Sequence edits to a minibinder directed at Lsr2

The starting design was a 93-residue minibinder modelled against Lsr2 from Actinomycetes, whose sequence here may represent a single domain. It sat with its third strand paired along a strand near the target's N terminus and its first helix lying alongside. All structures and outcomes described here were predicted by computation, and none has been checked by experiment.

Target sequence: MAKKVKTILIDDIDSSDAAETVAFSLDNVNYEIDLNAAHAKELRDSLQRWIDAGRKVSGRRRRALPRR

Starting design: HHNQQQEEEEVEAAILARTRRVIAVYKRAGLLRKNRGKWITVQIFIAGEWMTVRFKQSKKRPNMLIVEWSASPAQAPRIAREARREARRRQQQ

A model of the two together, with the target as the first chain:
């Protein structure tokens, strides 16, 4: 009787099979999360409204409006 | 030939599905991190009987796990039949 071995990557939310790793940042903190396809779509869809309204920066320090 | 390979794939999927549920419990309890690099041995209930599986969190990535099991020749057909019945029930919901 032979042993079977499998390597899996698990989704951080529900431990299903992860399809990808998504990187995101908020307030200068960087996060990575392993997600199945449905969760990755959900995350991206939930951010889309804010992405559309915001200003894209090229991976450098964010341009902040001066405080008064 | 083909049927045997299909059976093996169905058995693997069924065992991994049950094992993932146990892994989720261990992850929420912090036990994957606490046992990083060490085998965790558990039993799962599948096709009317208990089966031993073990898993280990890879040192390379926190969510990468190595899962190991053995199914006897008598167990494999029972597991495959149960997996097919479960799949049909989900399609009818």
């Amino acid at each position: 009787m032979a042993k079977k071995v499998k390597t899996i990557l698990i989704d951080d939310i529900d431990s299903s099979d992860a399809a990808e790793t998504v990187a995101f940042s908020l307030d200068n903190v960087n996060y990575e999360i392993d997600l199945n396809a449905a969760h990755a779509k959900e995350l991206r869809d939930s951010l889309q409204r804010w992405i559309d309204a915001g200003r894209k920066v090229s991976g450098r320090r964010r341009r902040a409006l001066p405080r008064r | 030939h083909h049927n045997q390979q299909q059976e093996e794939e169905e058995v693997e999927a069924a065992i991994l599905a049950r094992t993932r549920r146990v892994i989720a419990v261990y992850k929420r309890a912090g036990l994957l991190r606490k046992n990083r690099g060490k085998w965790i041995t558990v039993q799962i209930f599948i096709a009317g009987e208990w089966m031993t599986v073990r898993f280990k969190q890879s040192k390379k990535r926190p969510n990468m796990l190595i899962v190991e099991w053995s199914a006897s020749p008598a167990q494999a057909p029972r597991i495959a039949r149960e997996a097919r019945r479960e799949a049909r029930r989900r399609q009818q919901q």

Residues of Lsr2 are marked as the target's throughout, and all others belong to the binder. The strand pairing joined the backbones of L65, V67 and W69 to target I8, K6 and K4, respectively. L65 also rested against target I10, V67 against target I8, and W69 against target K4 and K6, while E68 formed a salt bridge with target K3. From the helix, L16 touched target K6 and I8, and E12, R20 and K27 paired with the opposite charges of target K6, D17 and D12. In the loop before the strand, R61 and N63 both reached target D34.

Step 1 made the edit R18A, which left predicted binding about the same. Neither the arginine nor the alanine at this helix position kept any lasting contact with the target, so removing the charge had little to disturb at the interface. The starting design remained the incumbent, the best design so far and the basis for the next edit.

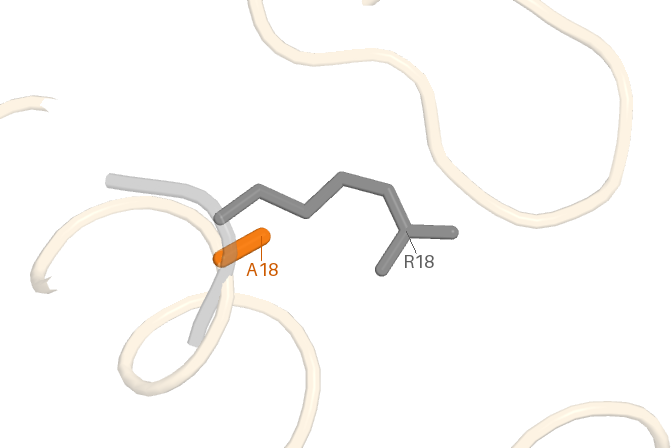
The R18A site, with no target residue near enough to draw, in the close-up colours of gray for the old side chain, orange for the new and blue for any target residues. Each close-up shows one of several predicted models, with close polar atoms joined by dashes; the discussion ignores those that don't recur across predictions.

In step 2, N63E gave a poorer predicted binder and was discarded. The asparagine had made a backbone hydrogen bond with target I10 and further hydrogen bonds with target D12 and D34. The glutamate variant could not be placed reliably on the target. A negative charge beside those aspartates would plausibly meet repulsion where the neutral amide had found partners.

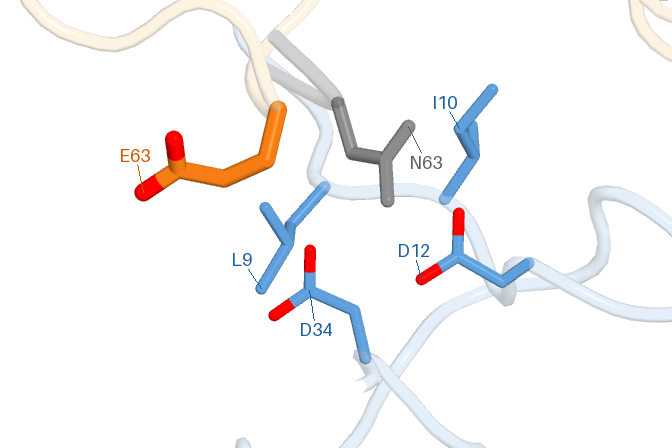
N63E, with the variant laid onto the earlier design's pose beside target L9, I10, D12 and D34.

E12D, in step 3, made no appreciable difference to predicted binding and was not kept. The shorter acid preserved the salt bridge from the helix to target K6 and added one to target K4, which E8 now also touched. Either acid appeared to suit these lysines, and the extra contacts brought no evident benefit.

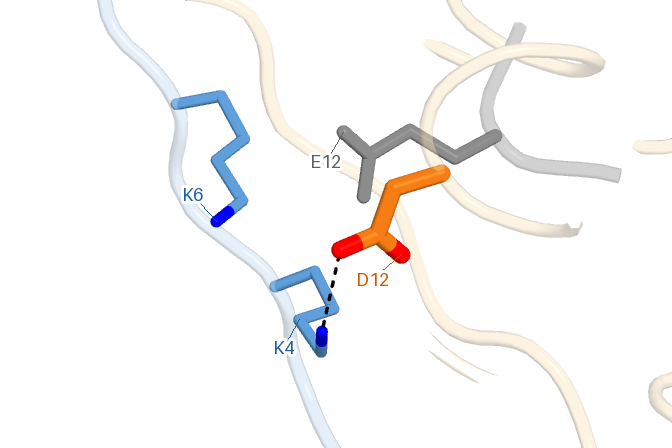
E12D with target K4 and K6.

Step 4 introduced R61Y, and the result was a poorer predicted binder. From its loop, the arginine had lain against target L9, hydrogen-bonded to target T21 and formed a salt bridge with target D34. The tyrosine made no persistent contact, so the design probably suffered from losing those interactions with nothing in return.

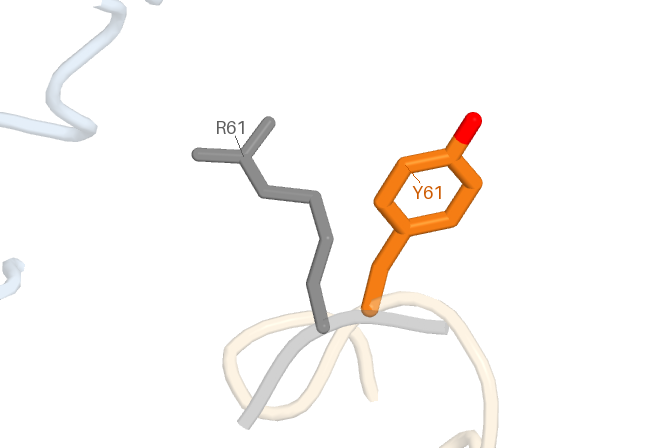
R61Y, with the old binder laid onto the new pose and no target residue close enough to show.

With S72R in step 5, the design was neither a better nor a poorer predicted binder, and the incumbent stood. Both side chains touched target M1 from the loop after the third strand. Neighbouring A71 gained a backbone hydrogen bond with target A2, but extending the pairing toward the target's terminus seemed to matter little.

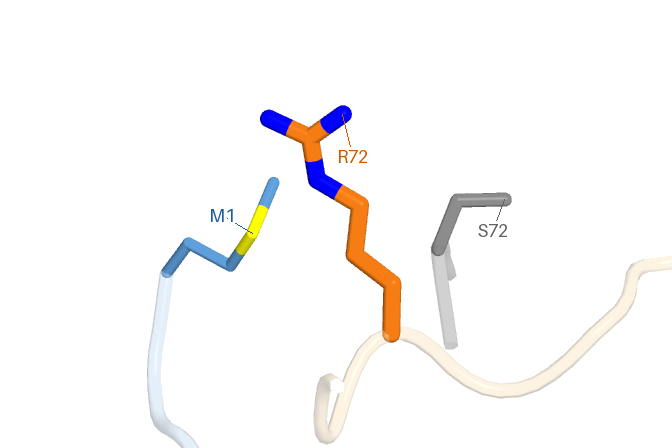
S72R beside target M1.

Step 6, V67L, produced a better predicted binder, which became the incumbent. Like the valine, the leucine bonded through its backbone to target K6 and set its side chain against target I8. The contacts therefore did not explain the gain, although the larger aliphatic group may have fitted more closely against the isoleucine.

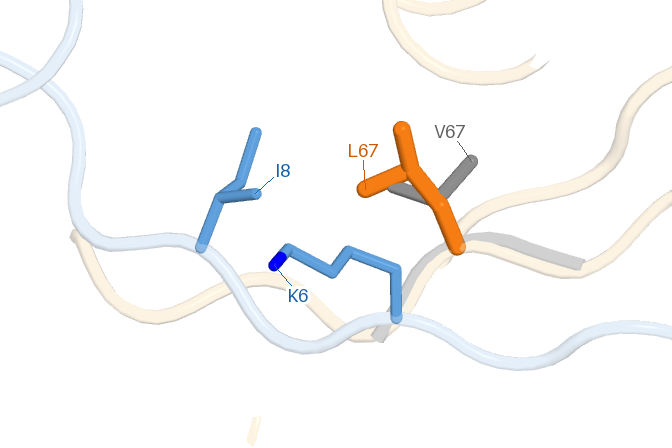
V67L with target K6 and I8.

Step 7 combined R20K, L67V and A71V, yielding a poorer predicted binder than the incumbent. In the helix, the lysine kept the salt bridge to target D17 but lay against target I8 and I10, where the arginine had lain against target S16 and D17. The valine at loop position 71 only grazed the target's terminus, much as the alanine had. Undoing the leucine at 67 probably contributed, though the effects could not be separated.

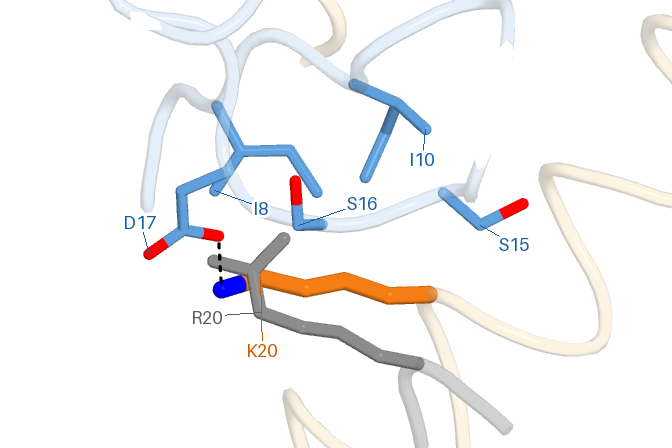
R20K among target I8, I10, S15, S16 and D17.

The edit in step 8, W69Q, made the design a poorer predicted binder. Glutamine preserved the strand's backbone hydrogen bond with target K4 and still touched that residue, but lost the tryptophan's contact with target K6. A broad aromatic ring can cover the hydrocarbon stems of both lysines, which may be why it was preferred. New contacts from L16 to target I8 and from S70 to target K3 did not compensate, nor did relief of the like-charge approach between R54 and target K3.

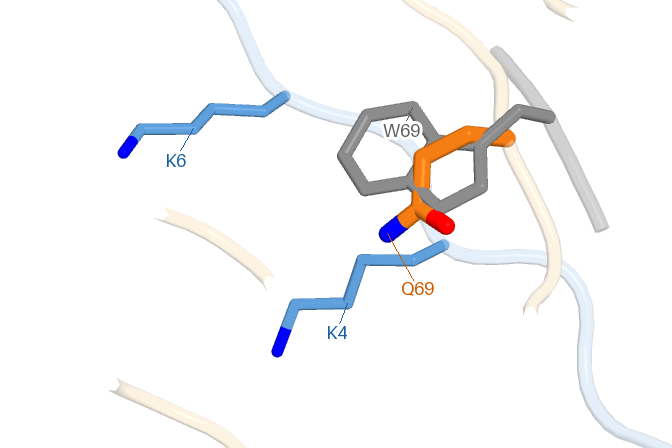
W69Q next to target K4 and K6.

Step 9 tested I23F and returned a poorer predicted binder. The isoleucine had only brushed target I8 and I10 from the helix, whereas the phenylalanine pressed against target I10. R20, M64 and S70 also gained contacts, with target I10, L9 and K3, respectively. These additions offered no explanation for the decline, and I23 was retained.

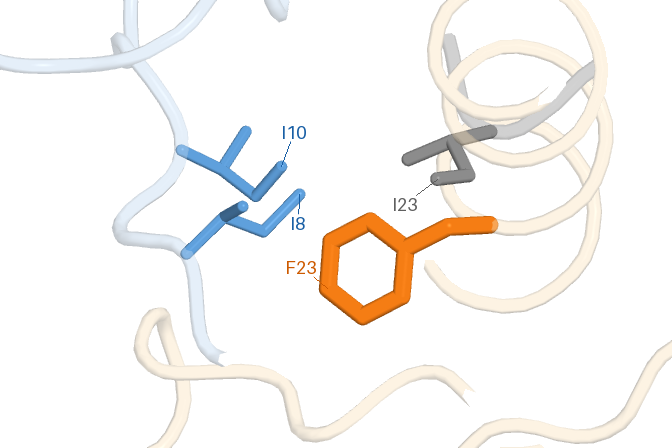
I23F with target I8 and I10.

In step 10, R20K, I66E and L67V together gave a poorer predicted binder. The lysine again moved onto target I8 and I10 while staying paired with target D17. Strand position 66 remained at the fringe of target V5, K6 and T7, and N63 lost its packing against target I10. This variant shared R20K and L67V with step 7, so the loss could not be assigned to the glutamate.

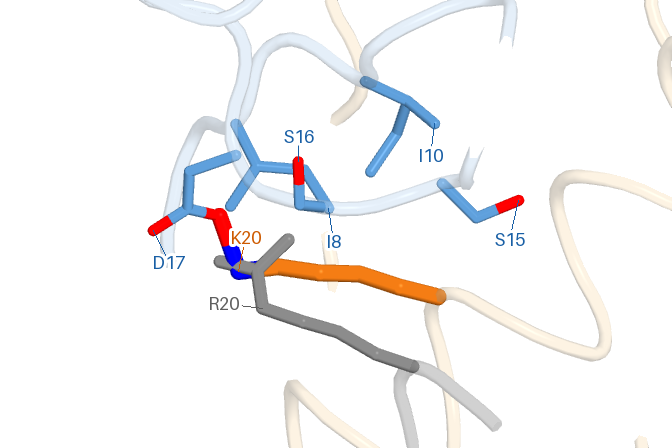
R20K in this combination, with target I8, I10, S15, S16 and D17.

M64R followed in step 11 and proved a poorer predicted binder. The arginine kept the methionine's contact with target T7 and reached target L9, but the surrounding loop changed partners. R61 lost its bonds to target T21 and D34, and N63 lost its backbone hydrogen bond with target I10. These losses may have outweighed the gains, which included hydrogen bonds from N63 to target T21 and from K27 to the backbone of target I10.

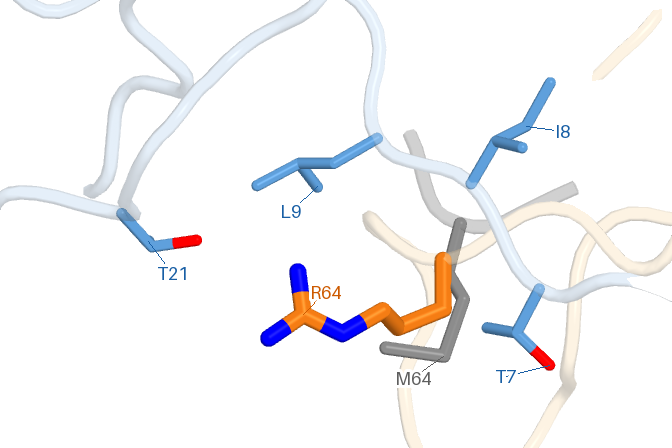
M64R beside target T7, I8, L9 and T21.

Step 12 brought in R61H, E68W and S70V, with predicted binding essentially unchanged. The histidine stayed against target L9 and hydrogen-bonded to target D34, without the arginine's salt bridge or its bond to target T21. On the strand, the tryptophan gave up the salt bridge to target K3 but covered target K3 and V5. The loop valine met target M1 and K3, where the serine had made only glancing contact near the terminus. Added packing may have balanced the lost polar interactions, and the design carrying V67L alone remained the incumbent.

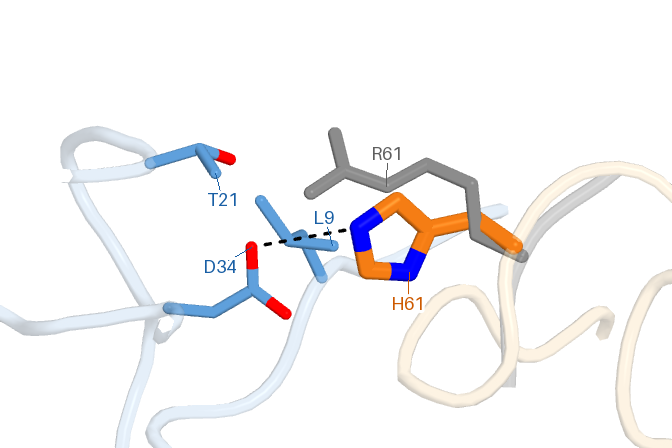
R61H with target L9, T21 and D34.

Step 13, L67N, resulted in a poorer predicted binder. The asparagine retained both the backbone hydrogen bond with target K6 and the contact with target I8. Because it is close to leucine in size, polarity was the likelier cause: an amide held against an isoleucine side chain loses access to water without gaining a hydrogen-bond partner.

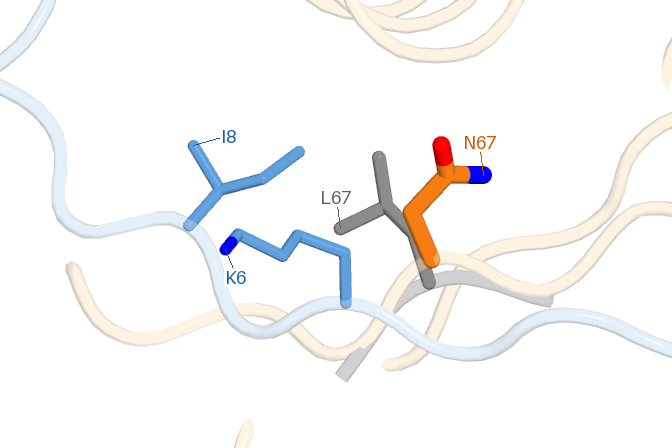
L67N with target K6 and I8.

At the same position, L67Q in step 14 gave a far poorer predicted binder. The leucine had sat within the strand pairing, against target I8, but no dependable arrangement of the complex emerged with glutamine. This agreed with a preference for a nonpolar residue here, though it left unclear why glutamine was so damaging.

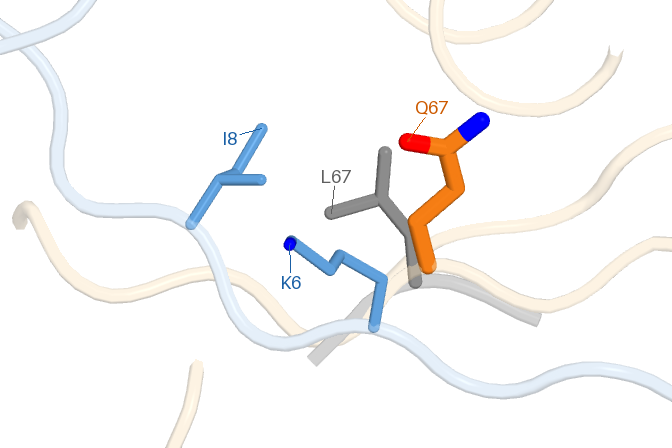
L67Q shown with target K6 and I8.

Step 15 joined A24F, R61Q and L67V in a better predicted binder, and all three edits were carried forward. The alanine had scarcely reached target D14 and S15 from the helix, whereas the phenylalanine spread across target loop residues D12, I13, D14 and S15. R20 and I23 gained contact with target I10, and K27 formed a salt bridge with target D34. The glutamine kept none of the contacts of R61, while the valine kept those of L67. Other losses included the salt bridge from R20 to target D17 and the backbone bond from N63 to target I10.

The aromatic ring was the most plausible source of the gain, since valine at 67 and a loss of contacts at 61 had each been unfavorable earlier. No variant isolated A24F, however, so the improvement belonged to the combination.

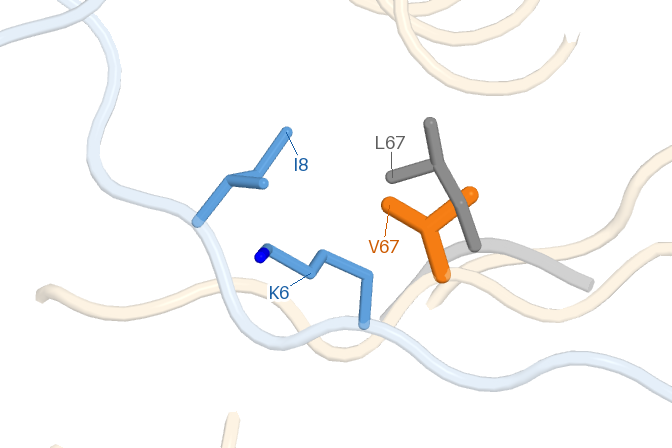
L67V with target K6 and I8.

In step 16, L65S made a better predicted binder and entered the incumbent. Both residues formed the strand's backbone hydrogen bond with target I8. The leucine had touched target I10 in the starting design but no longer did so after step 15, so a small polar residue may have replaced hydrophobic bulk that had ceased to be useful. The contacts themselves showed no reason for the gain.

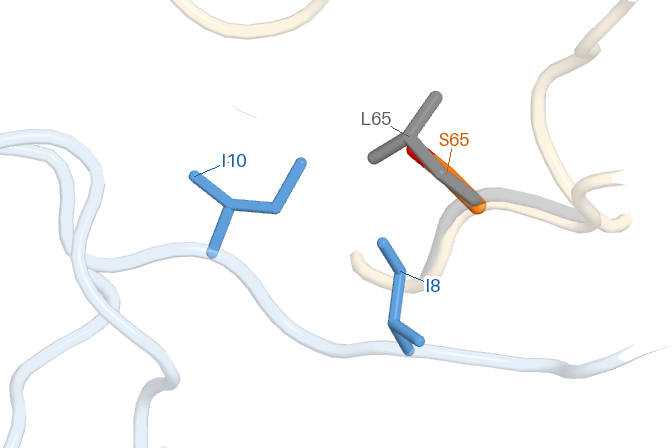
L65S near target I8 and I10.

Step 17 applied L16D, M64R and W69Y, and the variant was a far poorer predicted binder. In the incumbent, L16 had touched target K6, M64 had lain along target T7, I8 and L9, and W69 had covered target K4 and K6. The variant found no reliable position on the target. Reducing nonpolar surface in the helix, loop and strand at once was a likely cause, though only M64R had been tried alone, and in an earlier incumbent.

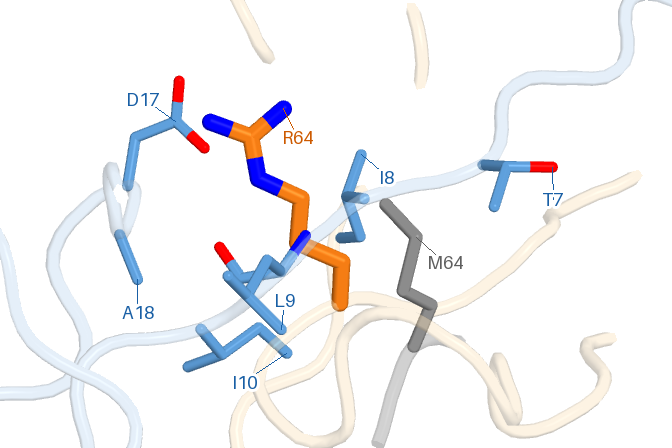
M64R, with the variant laid onto the earlier design's pose near target T7, I8, L9, I10, D17 and A18.

E12L, in step 18, left the design a comparable predicted binder and was not adopted. The leucine lost the salt bridge to target K6 and made no stable contact of its own, and L16 also came away from that lysine. Meanwhile R20 gained contact with target S16, and W69 with target V5. Together with step 3, this suggested that helix position 12 was tolerant and its salt bridge dispensable.

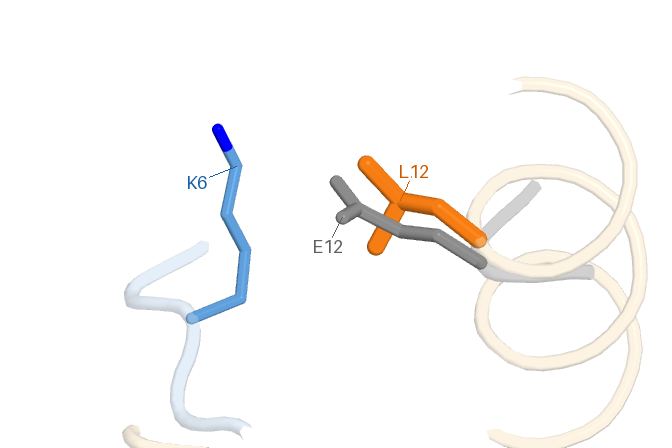
E12L beside target K6.

Step 19 combined F24W, I66A and V67K to give a far poorer predicted binder. F24 had covered the target loop from D12 to S15, I66 had only skimmed the target strand, and V67 had rested on target I8. The edited complex was too uncertain for new contacts to be read. A charged lysine beside target I8 would fit the poor results of polar residues at 67, but the bulkier ring at 24 or the weaker strand preference of alanine at 66 could also have contributed.

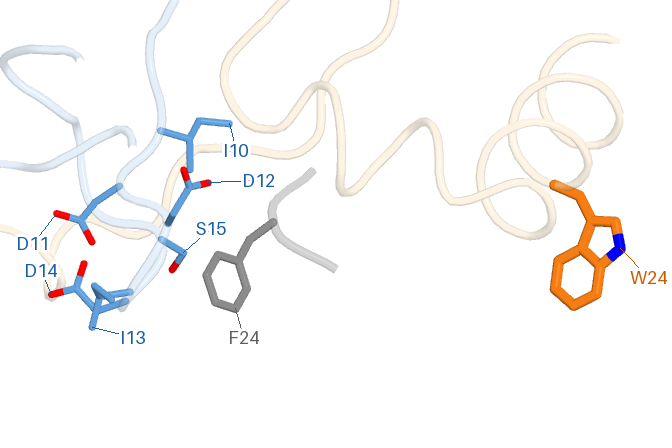
F24W, with the variant laid onto the earlier design's pose beside target I10, D11, D12, I13, D14 and S15.

The best design overall was the incumbent from step 16, a far better predicted binder than the start, with a confidently modelled interface. It differed from the starting design by A24F, R61Q and L65S, position 67 having returned to valine.

Final design: HHNQQQEEEEVEAAILARTRRVIFVYKRAGLLRKNRGKWITVQIFIAGEWMTVRFKQSKKQPNMSIVEWSASPAQAPRIAREARREARRRQQQ

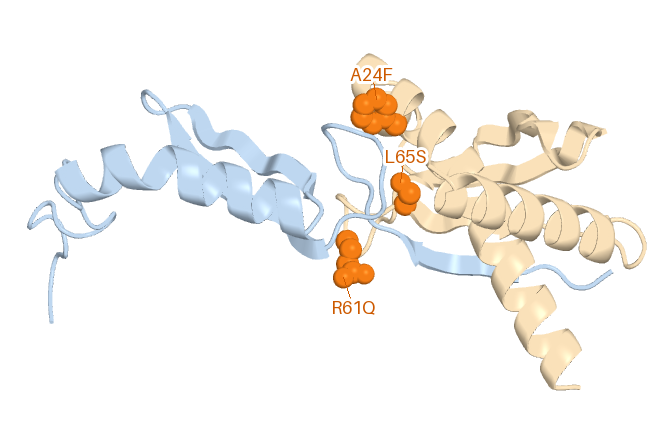
The whole final complex, with the target in pale blue, the binder in pale orange and the side chains that differ from the start as orange spheres.

Taken together, the predictions favored a binder that paired a strand with target K4, K6 and I8 through the backbones of positions 69, 67 and 65, and supported that pairing with nonpolar side chains. Position 67 called for an aliphatic residue against target I8, with leucine ahead of valine in the direct comparison. Tryptophan was preferred to glutamine at 69, over target K4 and K6, and methionine to arginine at 64, along target T7 to L9. Serine outperformed leucine at 65 once that side chain no longer packed against the target. On the helix, the favored arrangement placed F24 across the target loop from D12 to S15, I23 against target I10, and the positive charge of K27 by target D12 and D34, although the contributions of F24 and K27 were not isolated.

The predictions disfavored polar side chains at 67, an acid at 63 near the target's aspartates, phenylalanine at 23, and the loss of the contacts at 61 without gains elsewhere. The edits tried at positions 12, 18 and 72 mattered little, and additional contacts alone were an unreliable sign of a better predicted binder.